# A nanobody against a BrnT family toxin

The target was a BrnT family toxin from Caulobacterales: MKVGFDPGKDASNRAKHGLSLADADLGDWKAAFIALDDRRDYGEFRWYAYLPIDGRVHVAIYTERGDVTWMISLRRANAREVRKYDELRRR

The starting binder was a nanobody (VHH): QVQLQESGGGLVQAGSSLRLACAATGSIADFYANGWYRQAPGKQRGMVAIITSNGRTMYADSVKGRFTISRDNAKNTVYLQMNSLKPEDTATYYCHAHRFALGSRGIDFESYWGQGTQVTVSS

Computed backbone of the complex, before any changes:
């Protein structure tokens, strides 16, 4: 997949979460669950995903710019988010 | 629980039209957005069209002006009208429904995928 990001946001994500935004390209997007955050107009559509990477569920925030997945944030999911992912997968 | 069933796919000639339907069991009002995605062999699943609960729409650039998403809440059904089909539109088309929420302890959303319907456009 084509993954893009702002280098400044990548540096912040590494500092805060220990992950590069580029790691989203390693994710199992076929097993991901996604939702649009339409609570406000961000000027573009903002997506959230429960994204498995190397067998561990992550939370990804991204937008789409053409055919590029533009990453905003990537972190490991907490225990409640993992349980929600497992619940969605069993459906 | 929500279950999604796609229909309306098939094999058509370039320039033809098709109308996909996605029927949901359960209340579609529980979902703030519905959409169509497509996946061609060897490619990742990509967004085609989204419609929100308040009727705002978004389209992939490759389908703008040719495809129209719509929703009939009384029938719990989301449609994708596909006009002027091209061989590049060949893919499995998936219906998606979701409801976003953000709680004090992280995100908490519902997200459902259909099983897909095949669209094949021959030249």
């Amino acid at each position: 997949m084509k993954v893009g990001f702002d280098p400044g946001k990548d540096a912040s994500n590494r500092a805060k979460h220990g992950l590069s935004l580029a790691d989203a390209d390693l994710g199992d997007w076929k097993a991901a669950f996604i939702a649009l955050d339409d609570r406000r107009d961000y000027g573009e559509f903002r997506w959230y995903a429960y994204l498995p990477i190397d067998g561990r569920v992550h939370v990804a925030i991204y937008t789409e710019r053409g055919d590029v997945t533009w990453m905003i944030s990537l972190r490991r999911a907490n225990a409640r988010e993992v349980r929600k992912y497992d619940e969605l997968r069993r459906r | 629980q929500v279950q999604l069933q796609e229909s309306g796919g098939g094999l058509v000639q370039a320039g033809s039209s098709l109308r996909l339907a996605c029927a949901a069991t359960g209340s579609i009002a529980d979902f703030y957005a519905n959409g169509w995605y497509r996946q061609a062999p060897g490619k990742q699943r990509g967004m085609v069209a989204i419609i929100t609960s308040n009727g705002r729409t978004m389209y992939a650039d490759s389908v703008k002006g040719r495809f129209t998403i719509s929703r009939d809440n009384a029938k719990n059904t989301v449609y994708l009208q596909m006009n002027s089909l091209k061989p590049e539109d060949t893919a499995t088309y998936y219906c998606h429904a979701h409801r976003f929420a953000l709680g004090s302890r992280g995100i908490d959303f519902e997200s459902y995928w259909g099983q897909g319907t095949q669209v094949t456009v021959s030249s």

All structures and effects on binding described here were computed, and none was tested by experiment. Numbering is sequential along each chain rather than by an antibody scheme.

The site centered on the toxin's strands carrying Phe33 to Leu36 and Trp47 to Tyr50. The nanobody's CDR3 loop lay across them and reached a charged helical region containing toxin Arg80, Glu81 and Lys84. CDR2 met the toxin loop between the strands, which includes Asp38, Asp41 and Phe45.

## CDR2 and the middle of CDR3

The first variant combined Met58→Lys with Leu102→Phe and was disfavored by the calculation relative to the starting design. Met58 had rested against toxin Phe45, and Leu102 against toxin Arg39. The variant could not be placed reliably, so its contacts were unknown. A charge may suit the nonpolar Phe45 contact poorly, but the two effects could not be separated.

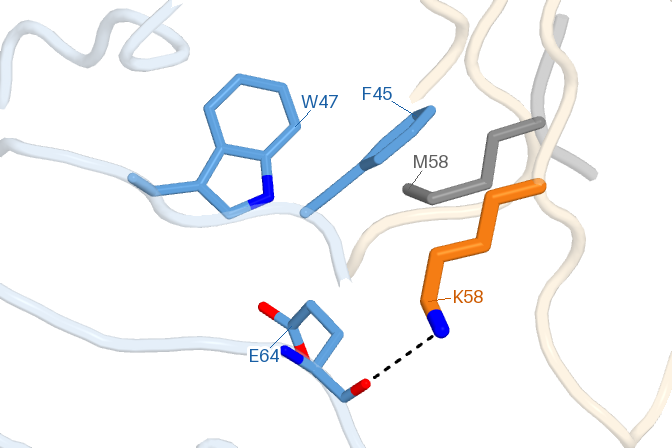
Met58→Lys near toxin Phe45, Trp47 and Glu64, with the old side chain gray, the new one orange and target residues blue. Only one of the repeated predictions is pictured each time, with dashes for its possible hydrogen bonds; the text follows the consensus of the predictions, so the two can differ.

Pairing Asn54→Arg with Met58→Lys was also disfavored. Asn54 had no consistent partner on the toxin, while the lysine again replaced the methionine touching toxin Phe45. Both substitutions added positive charge to CDR2, and the binding position became uncertain.

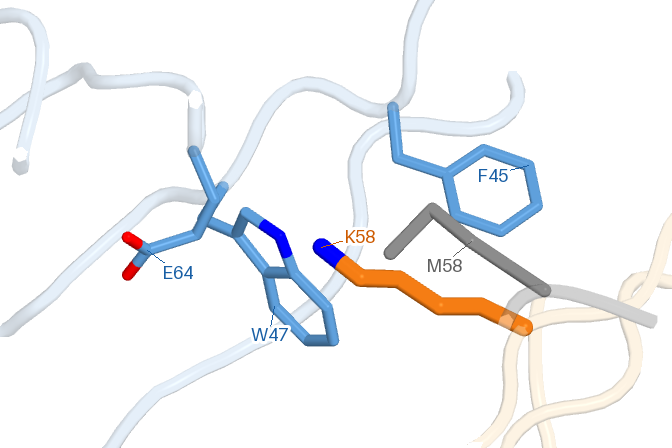
Met58→Lys beside toxin Phe45, Trp47 and Glu64.

The calculation disfavored Gly106→Ser in CDR3. The glycine had only grazed toxin Arg75, Asn78 and Glu81, and no dependable complex emerged with serine. Glycine allows backbone angles that other residues resist, which the loop may have needed here.

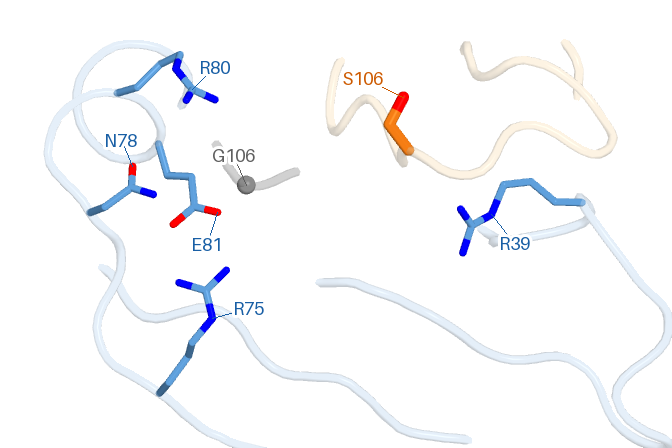
Gly106→Ser overlaid on the earlier pose, near toxin Arg75, Asn78, Arg80 and Glu81.

Asn54→Arg alone was disfavored. The asparagine had made no lasting contact with the toxin, and the variant's placement was uncertain, so contacts offered no explanation.

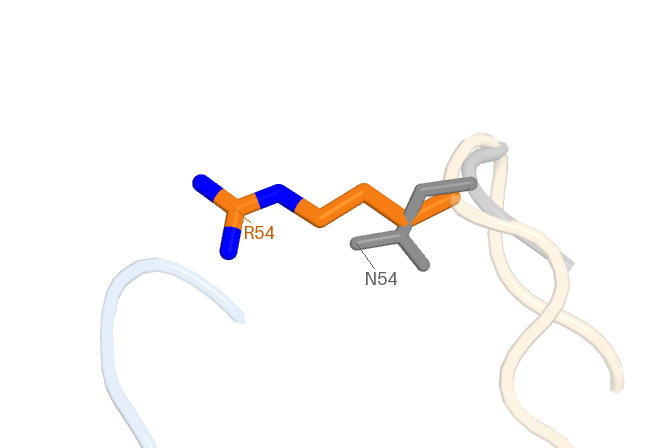
Asn54→Arg overlaid on the earlier pose, with no toxin residue close enough to draw.

## The toxin's strands and their connecting loop

His98→Asp was strongly disfavored by the calculation. This CDR3 histidine had lain against toxin Ala35, Leu36 and Trp47 and hydrogen-bonded to the Leu36 backbone. The variant had no well-defined binding position. Replacing a ring with a short, charged side chain may have been costly on this nonpolar patch, at least in the starting sequence.

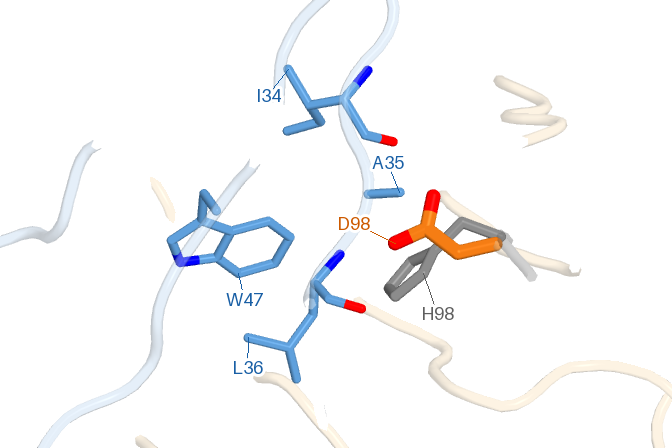
His98→Asp overlaid on the earlier pose, beside toxin Ile34, Ala35, Leu36 and Trp47.

The calculation also strongly disfavored Thr52→Lys in CDR2. The threonine had touched toxin Asp38, so lysine might seem a natural salt-bridge partner. No reliable arrangement was found, however, perhaps because the long side chain did not fit where a compact one had sat.

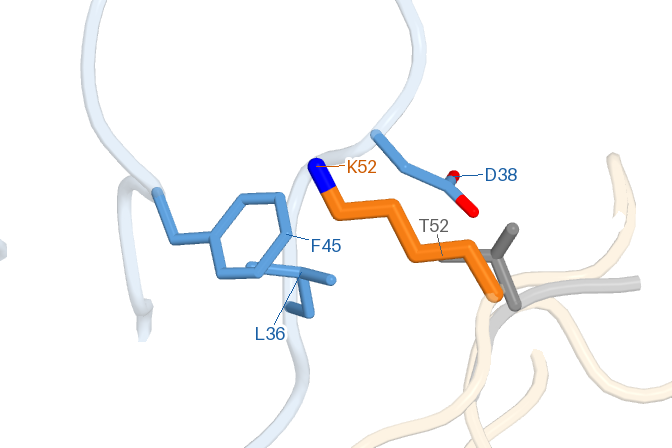
Thr52→Lys overlaid on the earlier pose, near toxin Leu36, Asp38 and Phe45.

Next came Phe100→Tyr with Leu102→His, a pair that was strongly disfavored. Phe100 had nestled among toxin Ala35, Asp37, Arg39 and Tyr48, with Leu102 also against Arg39. Both replacements added polar groups, which are costly to bury without hydrogen-bond partners. That remained a guess, because the complex was not modeled with confidence.

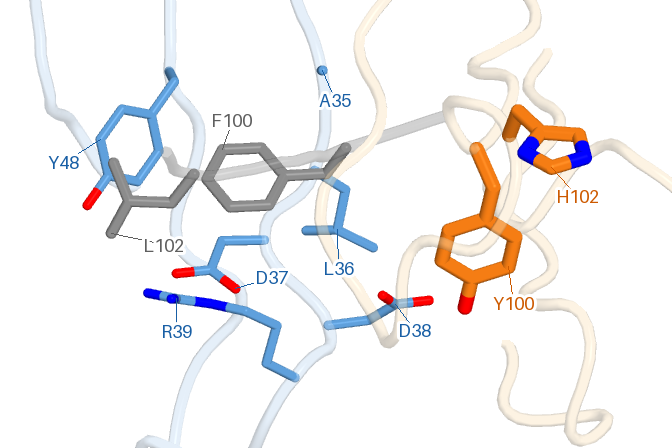
Phe100→Tyr and Leu102→His overlaid on the earlier pose, by toxin Ala35, Asp37, Arg39 and Tyr48.

Ile107→Leu was disfavored. The isoleucine had fitted against toxin Tyr48, Tyr50, Val59 and Glu81, while its backbone hydrogen-bonded to Tyr50 and Glu81. Leucine is the same size but branches farther from the backbone, and it left the docking uncertain. Shape therefore seemed to matter as well as hydrophobicity. The starting sequence remained the best design so far.

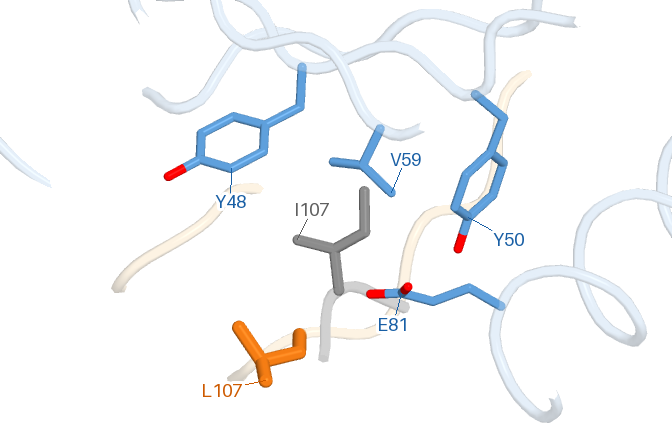
Ile107→Leu overlaid on the earlier pose, among toxin Tyr48, Tyr50, Val59 and Glu81.

## Around toxin Arg80

Gly103→Asp was strongly favored by the calculation and became the best design so far. The glycine had no regular contact with the toxin, whereas the aspartate formed a salt bridge with toxin Arg80. That arginine sat close to the nanobody's own Arg105, so a negative charge plausibly eased their repulsion as well. Nanobody Phe100 lost contact with toxin Ala35, evidently a tolerable cost.

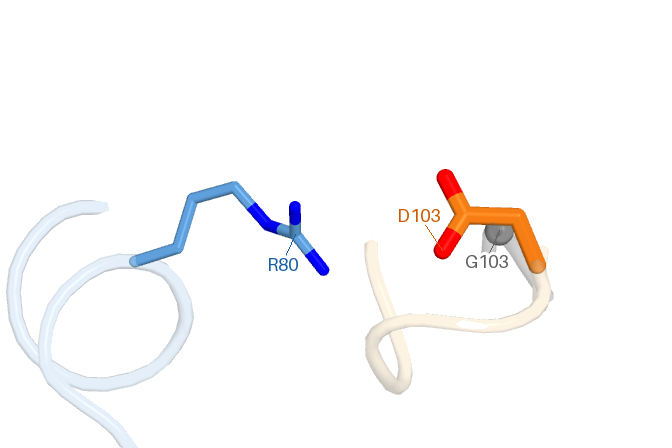
Gly103→Asp beside toxin Arg80.

With Asp103 carried forward, Arg105→Leu and Glu110→Leu were introduced together and were strongly disfavored. Despite their like charges, Arg105 had leaned on toxin Arg80, and its backbone had hydrogen-bonded to toxin Asn78. Glu110 had formed salt bridges with toxin Lys84 and Arg91. The variant lacked a trustworthy pose, and losing those bridges may have outweighed any relief from repulsion.

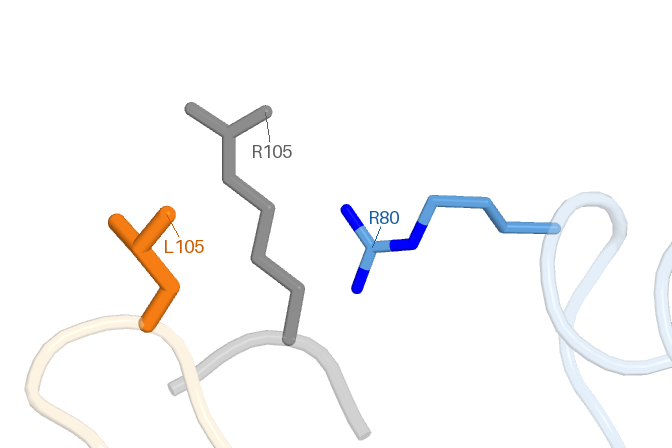
Arg105→Leu overlaid on the earlier pose, next to toxin Arg80.

## The edge strand and its surroundings

Asn54→Arg, now added to the Asp103 design, was strongly disfavored. Where asparagine had lacked a partner, arginine hydrogen-bonded to the backbone of toxin Asp38 and Arg39. Nanobody Thr52 also gained contact with toxin Asp38, and Phe109 with toxin Leu88. However, nanobody His96 lost its hydrogen bond to the toxin's Ile34 backbone, His98 left toxin Trp47, and Phe109 left toxin Tyr48. The new contacts may have come at the expense of the central fit.

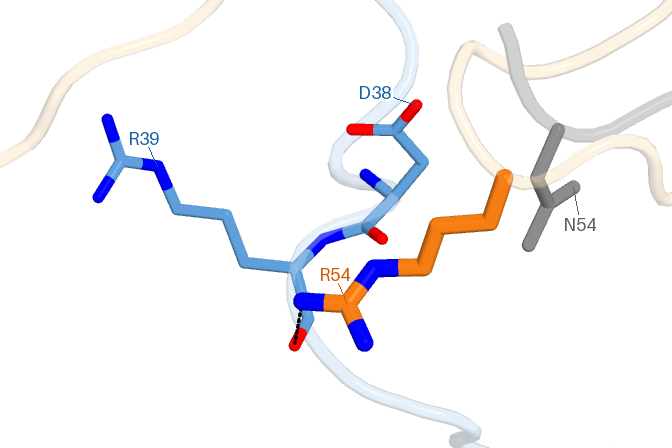
Asn54→Arg near toxin Asp38 and Arg39.

The calculation favored His98→Asp combined with Tyr112→Met, and this variant became the best design so far. Asp98 kept the contact with toxin Ala35 and the hydrogen bond to the Leu36 backbone, but no longer packed against Leu36 or Trp47. Met112 gave up the tyrosine's hydrogen bond and packing with toxin Arg91, while nanobody Thr52 gained contact with toxin Phe45.

These mostly lost contacts did not explain the improvement. His98→Asp had been strongly disfavored alone in the starting sequence, so its effect may have depended on Asp103 or Met112, or Met112 may have supplied the gain.

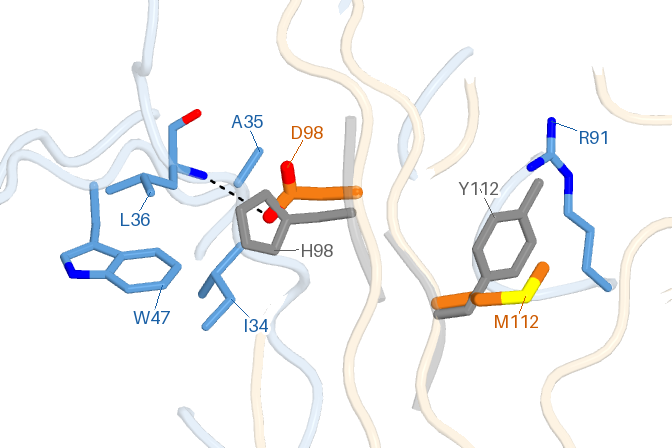
His98→Asp and Tyr112→Met, with toxin Ala35, Leu36, Trp47 and Arg91.

## The aromatic contacts

On the design carrying Asp98, Asp103 and Met112, Phe100→Arg with Phe109→Ile was strongly disfavored. Phe100 had contacted toxin Ala35 to Asp37, Arg39 and Tyr48, while Phe109 had spanned toxin Phe33 to Ala35 and Tyr48 to Tyr50. No clear binding mode remained. Removing both rings probably stripped away central packing, and Arg100 may also have been repelled by toxin Arg39.

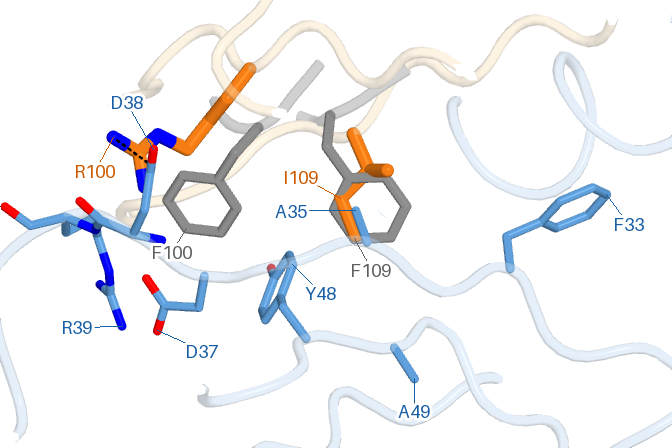
Phe100→Arg and Phe109→Ile among toxin Phe33, Ala35, Arg39 and Tyr48.

Leu102→Phe with Phe109→Ile was disfavored by the calculation. Phe102 settled against toxin Arg39 and Tyr48, which leucine had only brushed. Ile109 retained toxin Tyr48 to Tyr50 and added a backbone hydrogen bond to Tyr50, but no longer reached Phe33 to Ala35. Nanobody Thr52 gained contact with toxin Asp38, while Tyr37 lost its packing and His96 its hydrogen bond with toxin Ile34, and Gly106 lost its backbone hydrogen bond to toxin Arg80. The smaller residue at 109 seemed unable to cover both strands, although its effect was not isolated.

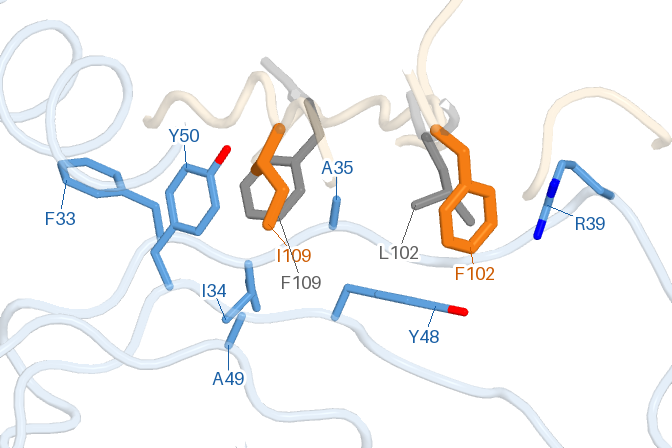
Leu102→Phe and Phe109→Ile near toxin Phe33, Ile34, Arg39, Tyr48 and Tyr50.

The calculation strongly disfavored Thr52→Ser with Leu102→Phe. Serine, lacking threonine's methyl group, kept toxin Phe45 but lost Leu36, and Phe102 lay against toxin Arg39. Nanobody Arg56 gained contact with toxin Gly43, and Asp108 a salt bridge with toxin Arg80. Meanwhile, nanobody Ile107 lost packing with toxin Glu81, and Ser111 and Trp113 with toxin Phe33. Such scattered changes suggested a shifted fit, attributable to neither substitution alone.

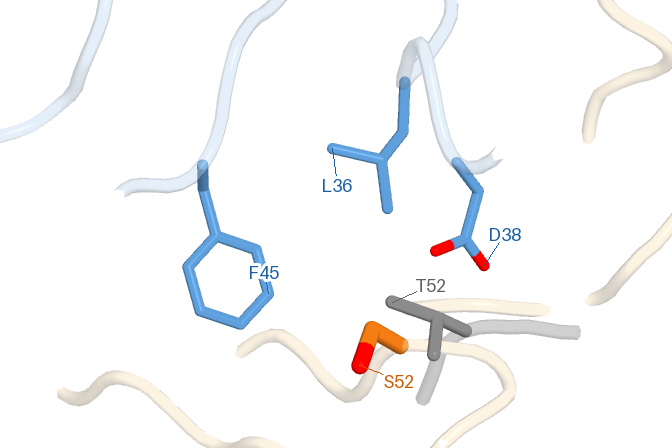
Thr52→Ser beside toxin Leu36, Asp38 and Phe45.

## Toxin Lys84 and Arg91

Glu110→Asp was strongly disfavored. The glutamate had bridged toxin Lys84 and Arg91, and with aspartate the nanobody's position became uncertain. The charge was unchanged, so the shorter side chain probably lacked the necessary reach.

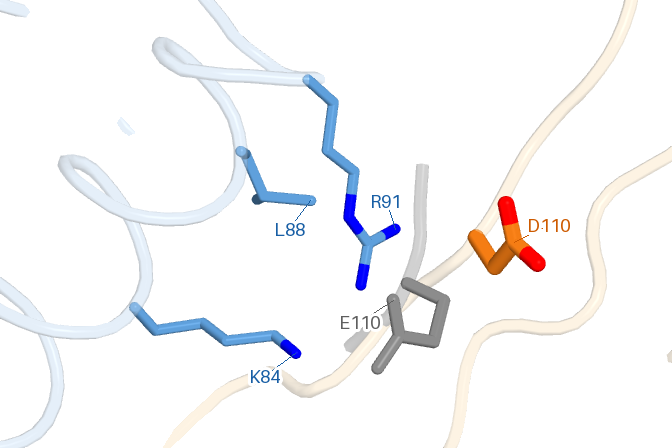
Glu110→Asp near toxin Lys84, Leu88 and Arg91.

## What the toxin wants from a binder

The best design overall carried His98→Asp, Gly103→Asp and Tyr112→Met. It was strongly favored over the start, and its interface was modeled with confidence.

Its sequence was: QVQLQESGGGLVQAGSSLRLACAATGSIADFYANGWYRQAPGKQRGMVAIITSNGRTMYADSVKGRFTISRDNAKNTVYLQMNSLKPEDTATYYCHADRFALDSRGIDFESMWGQGTQVTVSS

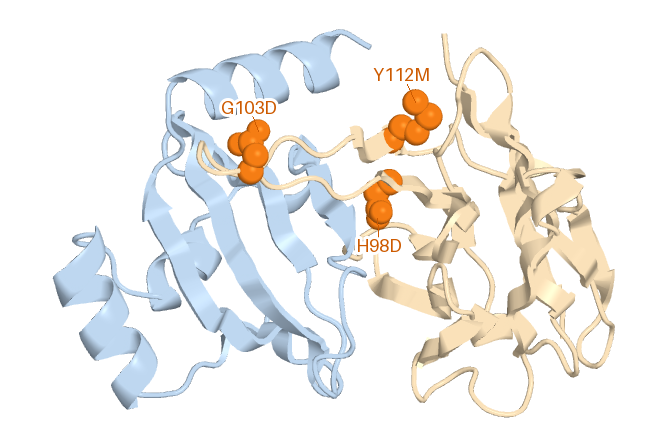
The final complex, with the toxin pale blue, the nanobody pale orange and the substituted side chains as orange spheres.

The predictions favored a hydrophobic center on the toxin's strands, with nanobody Phe100 and Phe109 providing broad aromatic surfaces and Ile107 a specific branched shape. Around it they favored acidic side chains facing the toxin's basic residues: Asp103 for Arg80, the clearest single gain, and the longer Glu110 for Lys84 and Arg91. Nanobody Asp108 also paired with toxin Lys84, though it was never varied. Asp98 and Met112 were supported only together, with Asp103 present.

The predictions also favored keeping the nanobody's flexible Gly106 and compact Thr52. They argued against adding positive charge to CDR2 at 52 or 54, and possibly 58, and against shortening Glu110. Every variant that altered either central phenylalanine or Leu102 was disfavored, although these were only changed in pairs. New contacts at the rim tended to bring no predicted benefit when contacts with the toxin's strands were lost along the way.